The target is the FR47-like protein of Pseudosporangium ferrugineum.

Target sequence: MPSPSPRRAAVTSFPGYVAVAADVDRGWLDSWTGDGGLGAPLSPSFLCALEEILRLEAGSIDAVVLAPPLDGDPPMELTPLDAGTHPRLVRARRYRTGVRAWSCGPAILVIGRGLAGRWEVAVEVDEPARNRGLGRSLARAARHLVPDGRPLWAQVAPGNAASLRAFLAAGYTPVGAEVLLLPREFPGAVAAVP

Starting nanobody, numbered sequentially along the chain: QVQLVESGGGLAKPGGSLRLSCVATGTNFRILDAGWYRQAPGKDRELVAEISRSGDTIYADSVKGRFTISRDDAKNAVYLQMSDLKSEDTAVYYCNILVEKYSRRRTRISEYWGQGTRVTVSS

Computed backbone of the complex, before any changes:
């Protein structure tokens, strides 16, 4: 899959399946599995070993949610953000390709192509307007905006219960957990932010 | 329907230049974001450059300073100027565009990929 700059890796754990998107020797990875595969893919010991061999730094372990697309136009007014210097567009483009964004009052919706070419969504609502259902409405509206009717993915920090509730209420289903590993060699680099 | 025509690939020597072109044809569409990707044999497809609707660009570290992406919306075209070519630039290059298509009552977003154009850089 295309990998945007800077270099990164990811470990995603699904029920019964683990995906490791990293430039590592297969033999090295196999040394971490017994007869039944990688038993604790998000364990501190495995993640530390992966950090050392890749020279990357692991971020938070996020919940992964997924929703099918919705047909038709989104049922709310969204204003495209075309200004290339908008801070949220700049940040999203650091780790994603094909990034598009919209505003709706105090909120921003971002869709971009992320790990393994999957379309990912992030929703941000300014603090004064939080908990008024806008996050849920935007998360649902995003399902109308994915190219070619593809499924839409989101990562949610485990401590962000409001965001998780918003995605669940918008028809997203929890499917696993994921950690990104990003360069530590570039001071000021930040972990991907939904 | 939208169709992509890629051109400009071929053989180059190290330090040389090539210009890739990707022209989209069709009706009732406009290009949102566009980019060039490449895939060397046995490797994953990787981003080379991307240009947003507003003209903002992103480059892979390996090509930054050597390649320039541009767009011409009047011609529905996307270009990649490749300079100071190196052997590691050898790959099949793919044009990628996101388009906004208009039909009777709905606007739809579609992603299109070119069929690929080979670039070979050898001494």
């Amino acid at each position: 899959m295309p990998s945007p700059s800077p270099r990164r890796a990811a470990v995603t754990s699904f029920p019964g399946y683990v995906a490791v998107a990293a430039d590592v020797d297969r033999g090295w990875l196999d040394s971490w599995t017994g007869d039944g595969g990688l038993g604790a893919p998000l364990s501190p010991s495995f993640l530390c070993a992966l950090e050392e061999i890749l020279r990357l730094e692991a971020g938070s372990i996020d919940a992964v949610v997924l929703a099918p697309p919705l047909d038709g136009d989104p049922p709310m007014e969204l204003t495209p953000l075309d200004a290339g210097t908008h801070p949220r567009l700049v940040r999203a483009r650091r780790y994603r390709t094909g990034v598009r964004a919209w505003s709706c009052g105090p909120a921003i919706l971002v869709i971009g192509r992320g790990l393994a070419g999957r379309w990912e969504v992030a929703v941000e609502v300014d603090e004064p307007a939080r908990n008024r259902g806008l996050g849920r409405s935007l998360a649902r509206a995003a399902r109308h905006l994915v190219p070619d009717g593809r499924p839409l993915w989101a990562q949610v920090a485990p401590g962000n219960a409001a965001s998780l509730r918003a995605f669940l209420a918008a028809g997203y289903t929890p499917v696993g957990a994921e950690v990104l590993l990003l360069p530590r060699e570039f001071p000021g680099a930040v972990a991907a932010v939904p | 329907q939208v169709q992509l025509v890629e051109s400009g690939g071929g053989l180059a020597k190290p330090g040389g230049s090539l210009r890739l072109s990707c022209v989209a044809t069709g009706t009732n569409f406009r290009i949102l974001d566009a980019g060039w990707y490449r895939q060397a044999p046995g490797k994953d497809r990787e981003l080379v450059a991307e240009i947003s609707r507003s003209g903002d660009t992103i480059y892979a570290d390996s090509v930054k300073g050597r390649f320039t992406i541009s767009r011409d919306d009047a011609k529905n075209a996307v270009y990649l100027q490749m300079s100071d070519l190196k052997s590691e630039d050898t790959a099949v290059y793919y044009c990628n565009i996101l388009v906004e298509k208009y039909s009777r009552r709905r606007t739809r977003i579609s992603e299109y990929w070119g069929q690929g154009t080979r670039v070979t850089v050898s001494s």

Every structure and outcome here is a computational prediction, and none comes from an assay.

Q: Is binding tighter, looser or the same with glycines in place of the binder's Asp56 and Arg105, and phenylalanine in place of Thr107?

A: Looser, by prediction. Asp56 in CDR2 hydrogen-bonds to the backbone of target Gly84, a side-chain bond glycine cannot make. In CDR3, Arg105 has no lasting contact and Thr107 only grazes target Asp73. The variant has no reliable pose, and no single edit can be blamed.

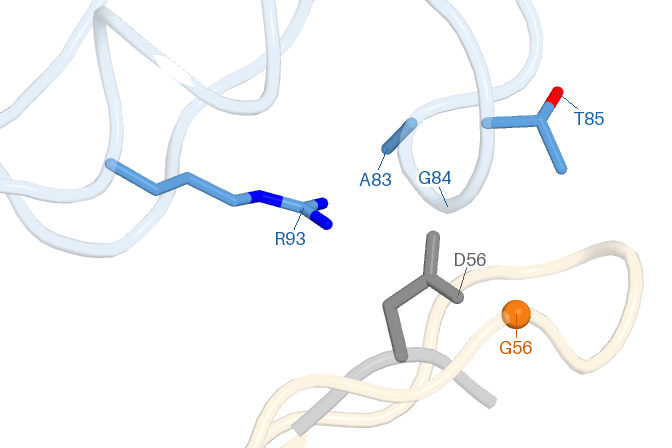
Glycine in place of Asp56 near target Gly84 and Arg93, with the old residue gray, the new orange and the target's blue. Dashes in these pictures mark polar contacts in a single prediction; the text counts only contacts that most of the models share.

Q: Are phenylalanine in place of Glu50 and glycine in place of Arg105 deleterious, advantageous or neutral?

A: Strongly deleterious to predicted binding, with no dependable pose. Glu50 in CDR2 rests against target Thr97 and hydrogen-bonds to the backbone of target Gly98. A phenyl ring cannot supply that bond, though the glycine, shared with the previous variant, may also contribute.

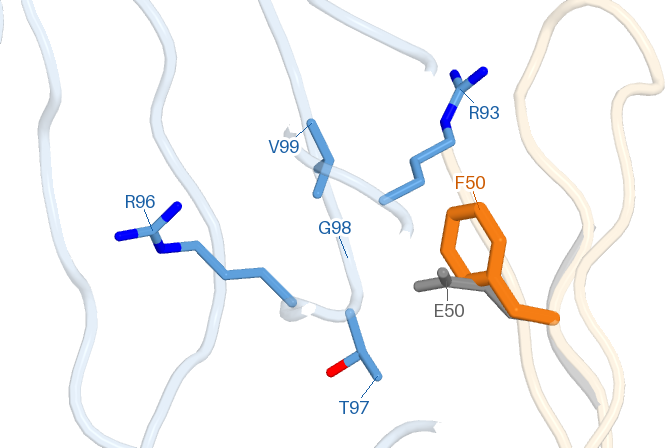
Phenylalanine in place of Glu50, overlaid on the earlier pose near target Thr97 and Gly98.

Q: Evaluate serine in place of Asp56: better binder, worse binder or equivalent?

A: A better binder, as modelled, and it becomes the incumbent, the design that receives subsequent edits. Serine gives up the bond to target Gly84 and merely brushes target Asp82 and Ala83. The contacts do not explain the gain, but removing a negative charge near that aspartate may relieve repulsion.

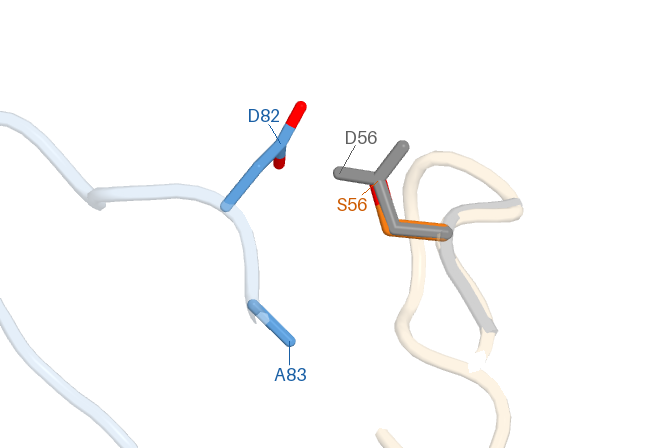
Serine in place of Asp56 near target Asp82 and Ala83, with the old binder overlaid on the new pose.

Q: Good or bad for binding: tryptophan in place of Asn96 and asparagine in place of Glu111?

A: Very bad, the prediction says, and no trustworthy pose emerges. Both original CDR3 residues hold target Arg113, Asn96 by a hydrogen bond and Glu111 by a salt bridge, and Glu111 also pairs with target Arg150. Added bulk, lost charge or both could disrupt this polar cluster.

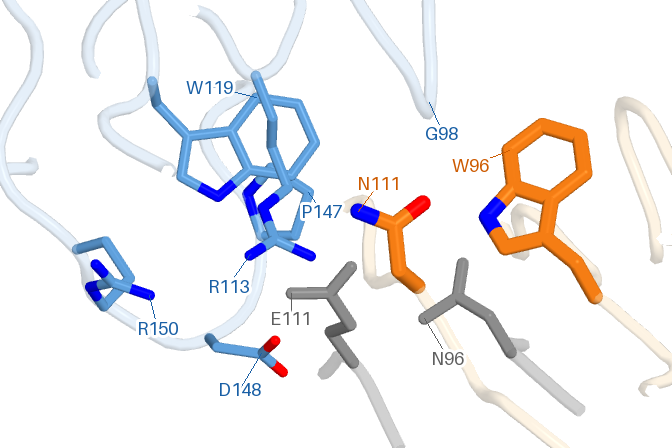
Tryptophan in place of Asn96 and asparagine in place of Glu111, near target Arg113 and Arg150.

Q: What happens to binding with glycine in place of Ser54 and isoleucine in place of Leu98?

A: Predicted binding increases, and both edits carry forward. Ser54 in CDR2 leans on target Asp82, which glycine hardly reaches. In CDR3, isoleucine keeps leucine's packing against target Arg100 and Trp119 but not Pro147. No new contact explains the gain; backbone freedom or a better side-chain fit might.

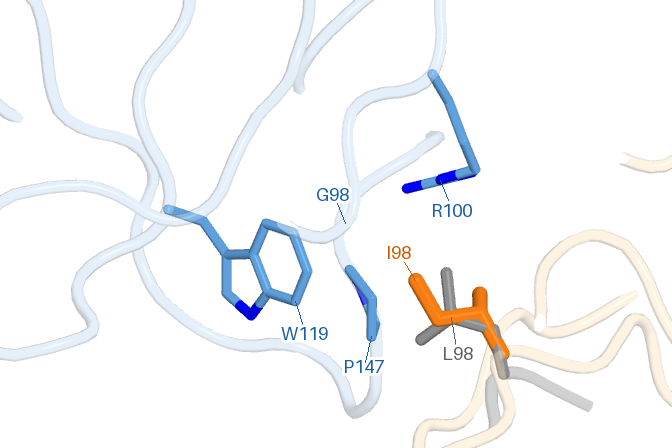
Isoleucine in place of Leu98 near target Arg100, Trp119 and Pro147.

Q: Do threonine in place of Ser52, glutamate in place of Arg53 and tyrosine in place of Ile109 hurt or help?

A: They help modelled binding, and all join the incumbent. Thr52 hydrogen-bonds to target Asp82, which serine only skims, while position 53 stays out of steady contact. Tyr109 in CDR3 lies against target Leu145 and Pro147, instead of Val146 and Pro147, and keeps the backbone bond to target Asp148. Elsewhere, binder Ser56, Thr107 and Arg108 gain contacts with target Gly84, Asp148 and Asp73 respectively. The new hydrogen bond and the broad ring on a nonpolar patch are plausible contributors, though neither is tested alone.

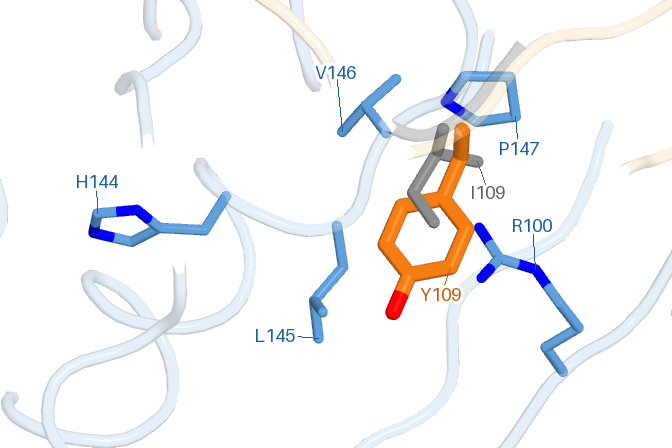
Tyrosine in place of Ile109 near target Leu145, Val146 and Pro147.

Q: Give a verdict on phenylalanines in place of Leu32 and Tyr109, with glutamate in place of Ser56: tighter, looser or the same?

A: Far looser by prediction, with no settled pose. Ser56 by now hydrogen-bonds to target Asp82, so glutamate could bring like charges together. Leu32 in CDR1 scarcely meets target Arg100, and Phe109 would keep the ring while losing its hydroxyl, but neither edit can be cleared.

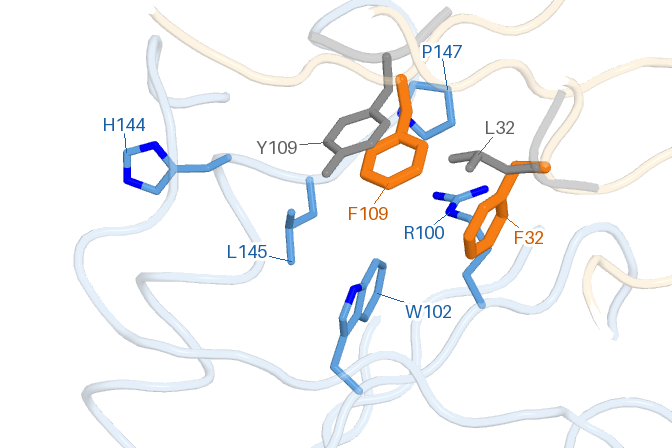
Phenylalanines in place of Leu32 and Tyr109, near target Arg100, Leu145 and Pro147.

Q: Is isoleucine in place of Glu111 deleterious, advantageous or neutral?

A: Severely deleterious to computed binding, and the binder cannot be placed with confidence. Isoleucine cannot form the salt bridges to target Arg113 and Arg150. This lone edit suggests that they outweigh any repulsion between Glu111 and nearby target Asp148.

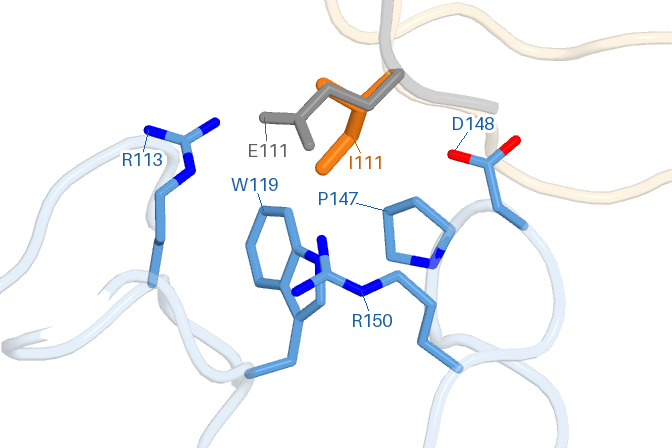
Isoleucine in place of Glu111, overlaid on the earlier pose near target Arg113, Asp148 and Arg150.

Q: Evaluate valine in place of Asp33, tyrosine in place of Ser56 and arginine in place of Tyr102: better, worse or equivalent?

A: Better in predicted binding, making this the incumbent. Tyr56 trades serine's bond to target Asp82 for one to the backbone of target Gly84, and adds packing against target Arg93. Position 33 still touches the target only lightly, and 102 has no steady partner. The pose shifts: the backbones of Gly54 and Thr107 gain bonds to target Asp82 and Asp73, Glu50 and Arg108 lose salt bridges to target Arg93 and Asp73, and Thr107 leaves target Asp148. An aromatic ring suits an arginine neighbor, but the credit belongs to the edits together.

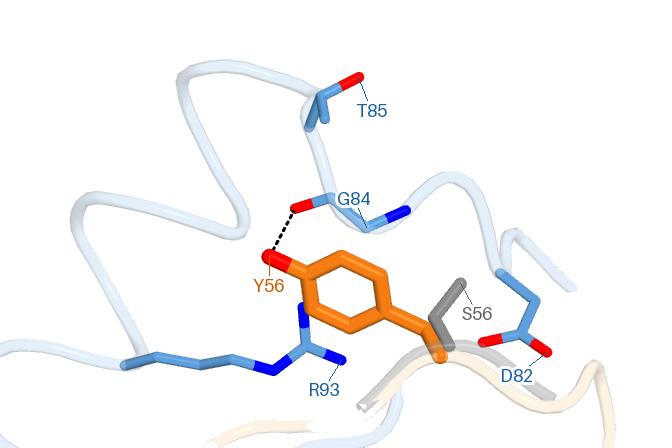
Tyrosine in place of Ser56 near target Asp82, Gly84 and Arg93.

Q: Good or bad for binding: leucine in place of Glu50?

A: Bad, as modelled. The hydrogen bond to the backbone of target Gly98 disappears, and the binder adopts a different pose with leucine against target Pro151. Glutamate's polar tip probably helps orient the binder.

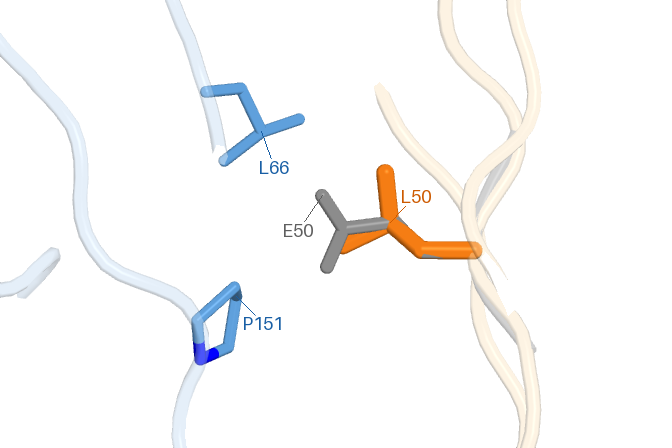
Leucine in place of Glu50 near target Leu66 and Pro151, with the old binder overlaid on the new pose.

Q: What happens to binding with histidine in place of Arg106 and lysine in place of Arg108?

A: Predicted binding stays about level, and the incumbent remains. Arg106 in CDR3 forms a salt bridge with target Asp71, whereas histidine rests on target Gly72, perhaps compensating. Neither residue at 108 makes steady contact. Glu111 also loses its bridge to target Arg150, suggesting that this pairing is dispensable.

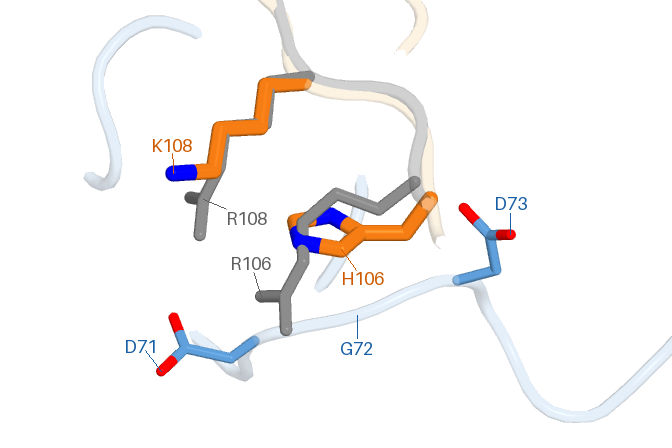
Histidine in place of Arg106 and lysine in place of Arg108, near target Asp71, Gly72 and Asp73.

Q: Do phenylalanine in place of Arg108 and aspartate in place of Tyr109 hurt or help?

A: They hurt computed binding badly, leaving the pose uncertain. Arg108 has no stable partner, so suspicion falls on position 109, where a small charged group replaces the ring covering nonpolar target Leu145 and Pro147.

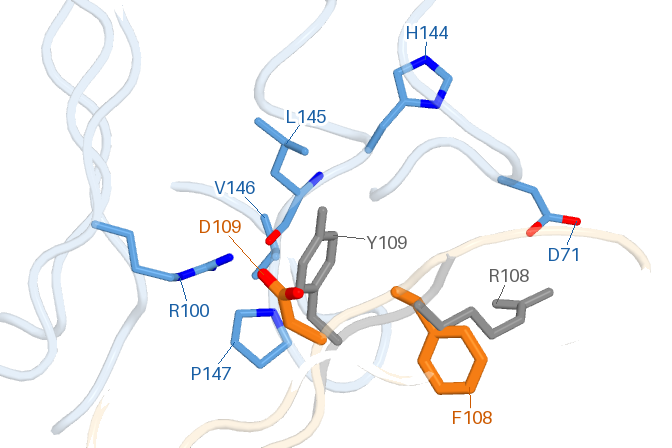
Phenylalanine in place of Arg108 and aspartate in place of Tyr109, overlaid on the earlier pose near target Leu145 and Pro147.

Q: Give a verdict on glutamate in place of Arg106: tighter, looser or the same?

A: Much looser, by prediction, with no credible pose. An acid replaces the salt-bridge partner of target Asp71, with target Asp73 also close. Since the histidine variant tolerates losing that bridge, repulsion is the likelier cause.

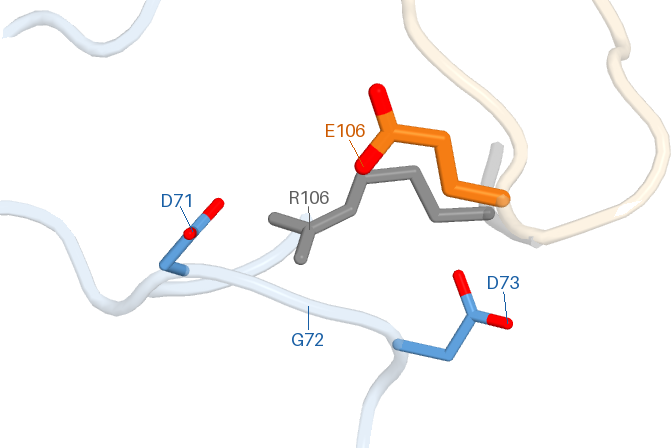
Glutamate in place of Arg106, overlaid on the earlier pose near target Asp71 and Asp73.

Q: Are serine in place of Thr52 and glutamate in place of Ile98 deleterious, advantageous or neutral?

A: Highly deleterious to modelled binding, and the pose is unresolved. Thr52 bonds to and presses against target Asp82, while Ile98 nestles against target Gly98, Arg100 and Trp119. Earlier incumbents carry Ser52, so burying a charge at 98 seems the greater problem, even beside an arginine.

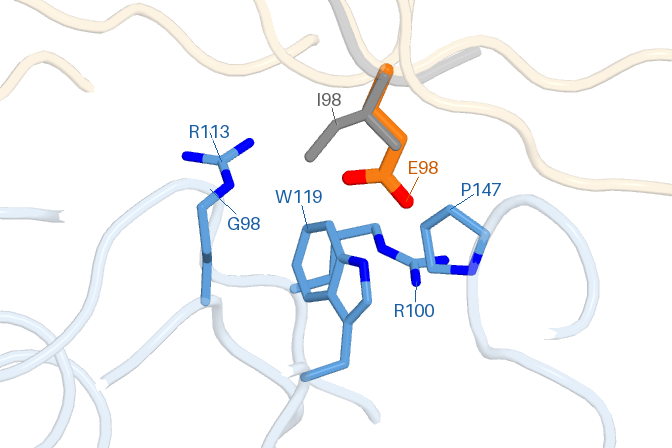
Glutamate in place of Ile98, overlaid on the earlier pose near target Arg100 and Trp119.

Q: Evaluate histidine in place of Arg106 and isoleucine in place of Glu111: better, worse or equivalent?

A: A far worse binder by prediction, without a reliable pose. The edits remove the partners of target Asp71, Arg113 and Arg150. Histidine is tolerated in an earlier variant while Ile111 fails alone, which points to the lost glutamate.

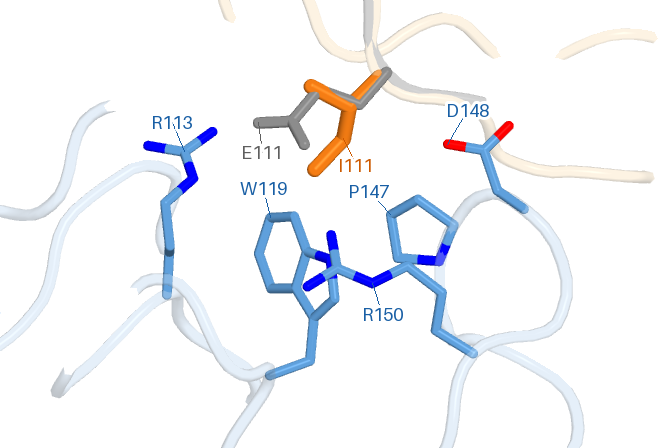
Isoleucine in place of Glu111, overlaid on the earlier pose near target Arg113, Trp119 and Arg150.

Q: Good or bad for binding: arginine in place of Tyr56, valine in place of Thr107 and glycine in place of Arg108?

A: Bad for expected binding, so the incumbent stands. Arg56 lies against target Asp82 and Gly84 but lacks tyrosine's hydrogen bond and its contact with target Arg93, whose charge may repel it. Val107 keeps the backbone bond to target Asp73, position 108 stays unengaged, and Glu111 loses its bridge to target Arg150 while moving away from target Asp148. Position 56 is a plausible but unproven cause.

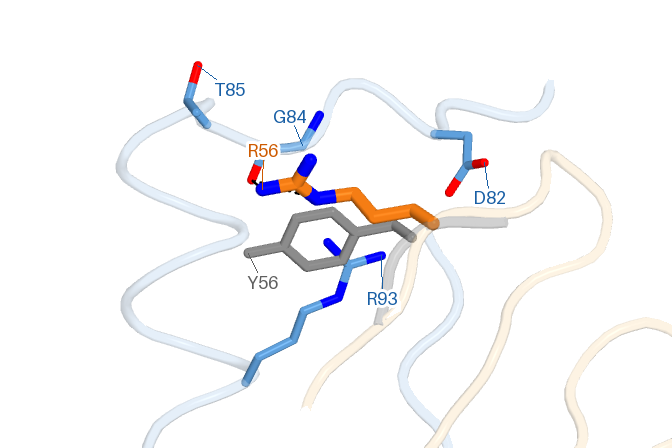
Arginine in place of Tyr56 near target Asp82, Gly84 and Arg93.

Q: Which design is best overall?

A: The incumbent carrying Val33, Thr52, Glu53, Gly54, Tyr56, Ile98, Arg102 and Tyr109. It is predicted to bind far better than the start, with a confidently modelled interface.

Final sequence: QVQLVESGGGLAKPGGSLRLSCVATGTNFRILVAGWYRQAPGKDRELVAEITEGGYTIYADSVKGRFTISRDDAKNAVYLQMSDLKSEDTAVYYCNIIVEKRSRRRTRYSEYWGQGTRVTVSS

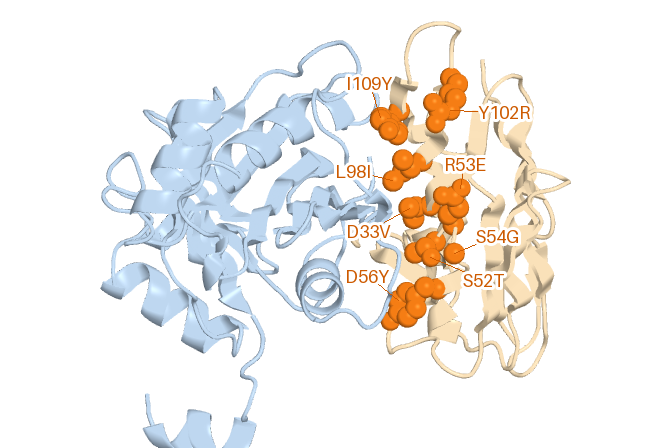
The final complex, with the target pale blue, the binder pale orange and side chains that differ from the start as orange spheres.

Q: What does this target want from a binder?

A: In CDR3, the predictions favor an acid at 111 facing target Arg113, a nonpolar side chain at 98 against target Trp119, and a ring such as tyrosine at 109 over target Leu145 and Pro147. In CDR2, they favor glutamate at 50 for the backbone of target Gly98, threonine at 52 and glycine at 54 beside target Asp82, and tyrosine at 56 against target Gly84 and Arg93. Several of these preferences rest on combined edits. Supporting contacts come from binder Tyr37 and Leu47 at target Thr97, binder Tyr37 and Asn96 at target Arg113, and binder Ser110 at target Asp148.

The predictions disfavor nonpolar replacements at 50 or 111 and an acid at 106, where arginine or histidine is accepted. Less certainly, they also argue against acids at 56, 98 and 109, which would face a like charge or a largely nonpolar surface.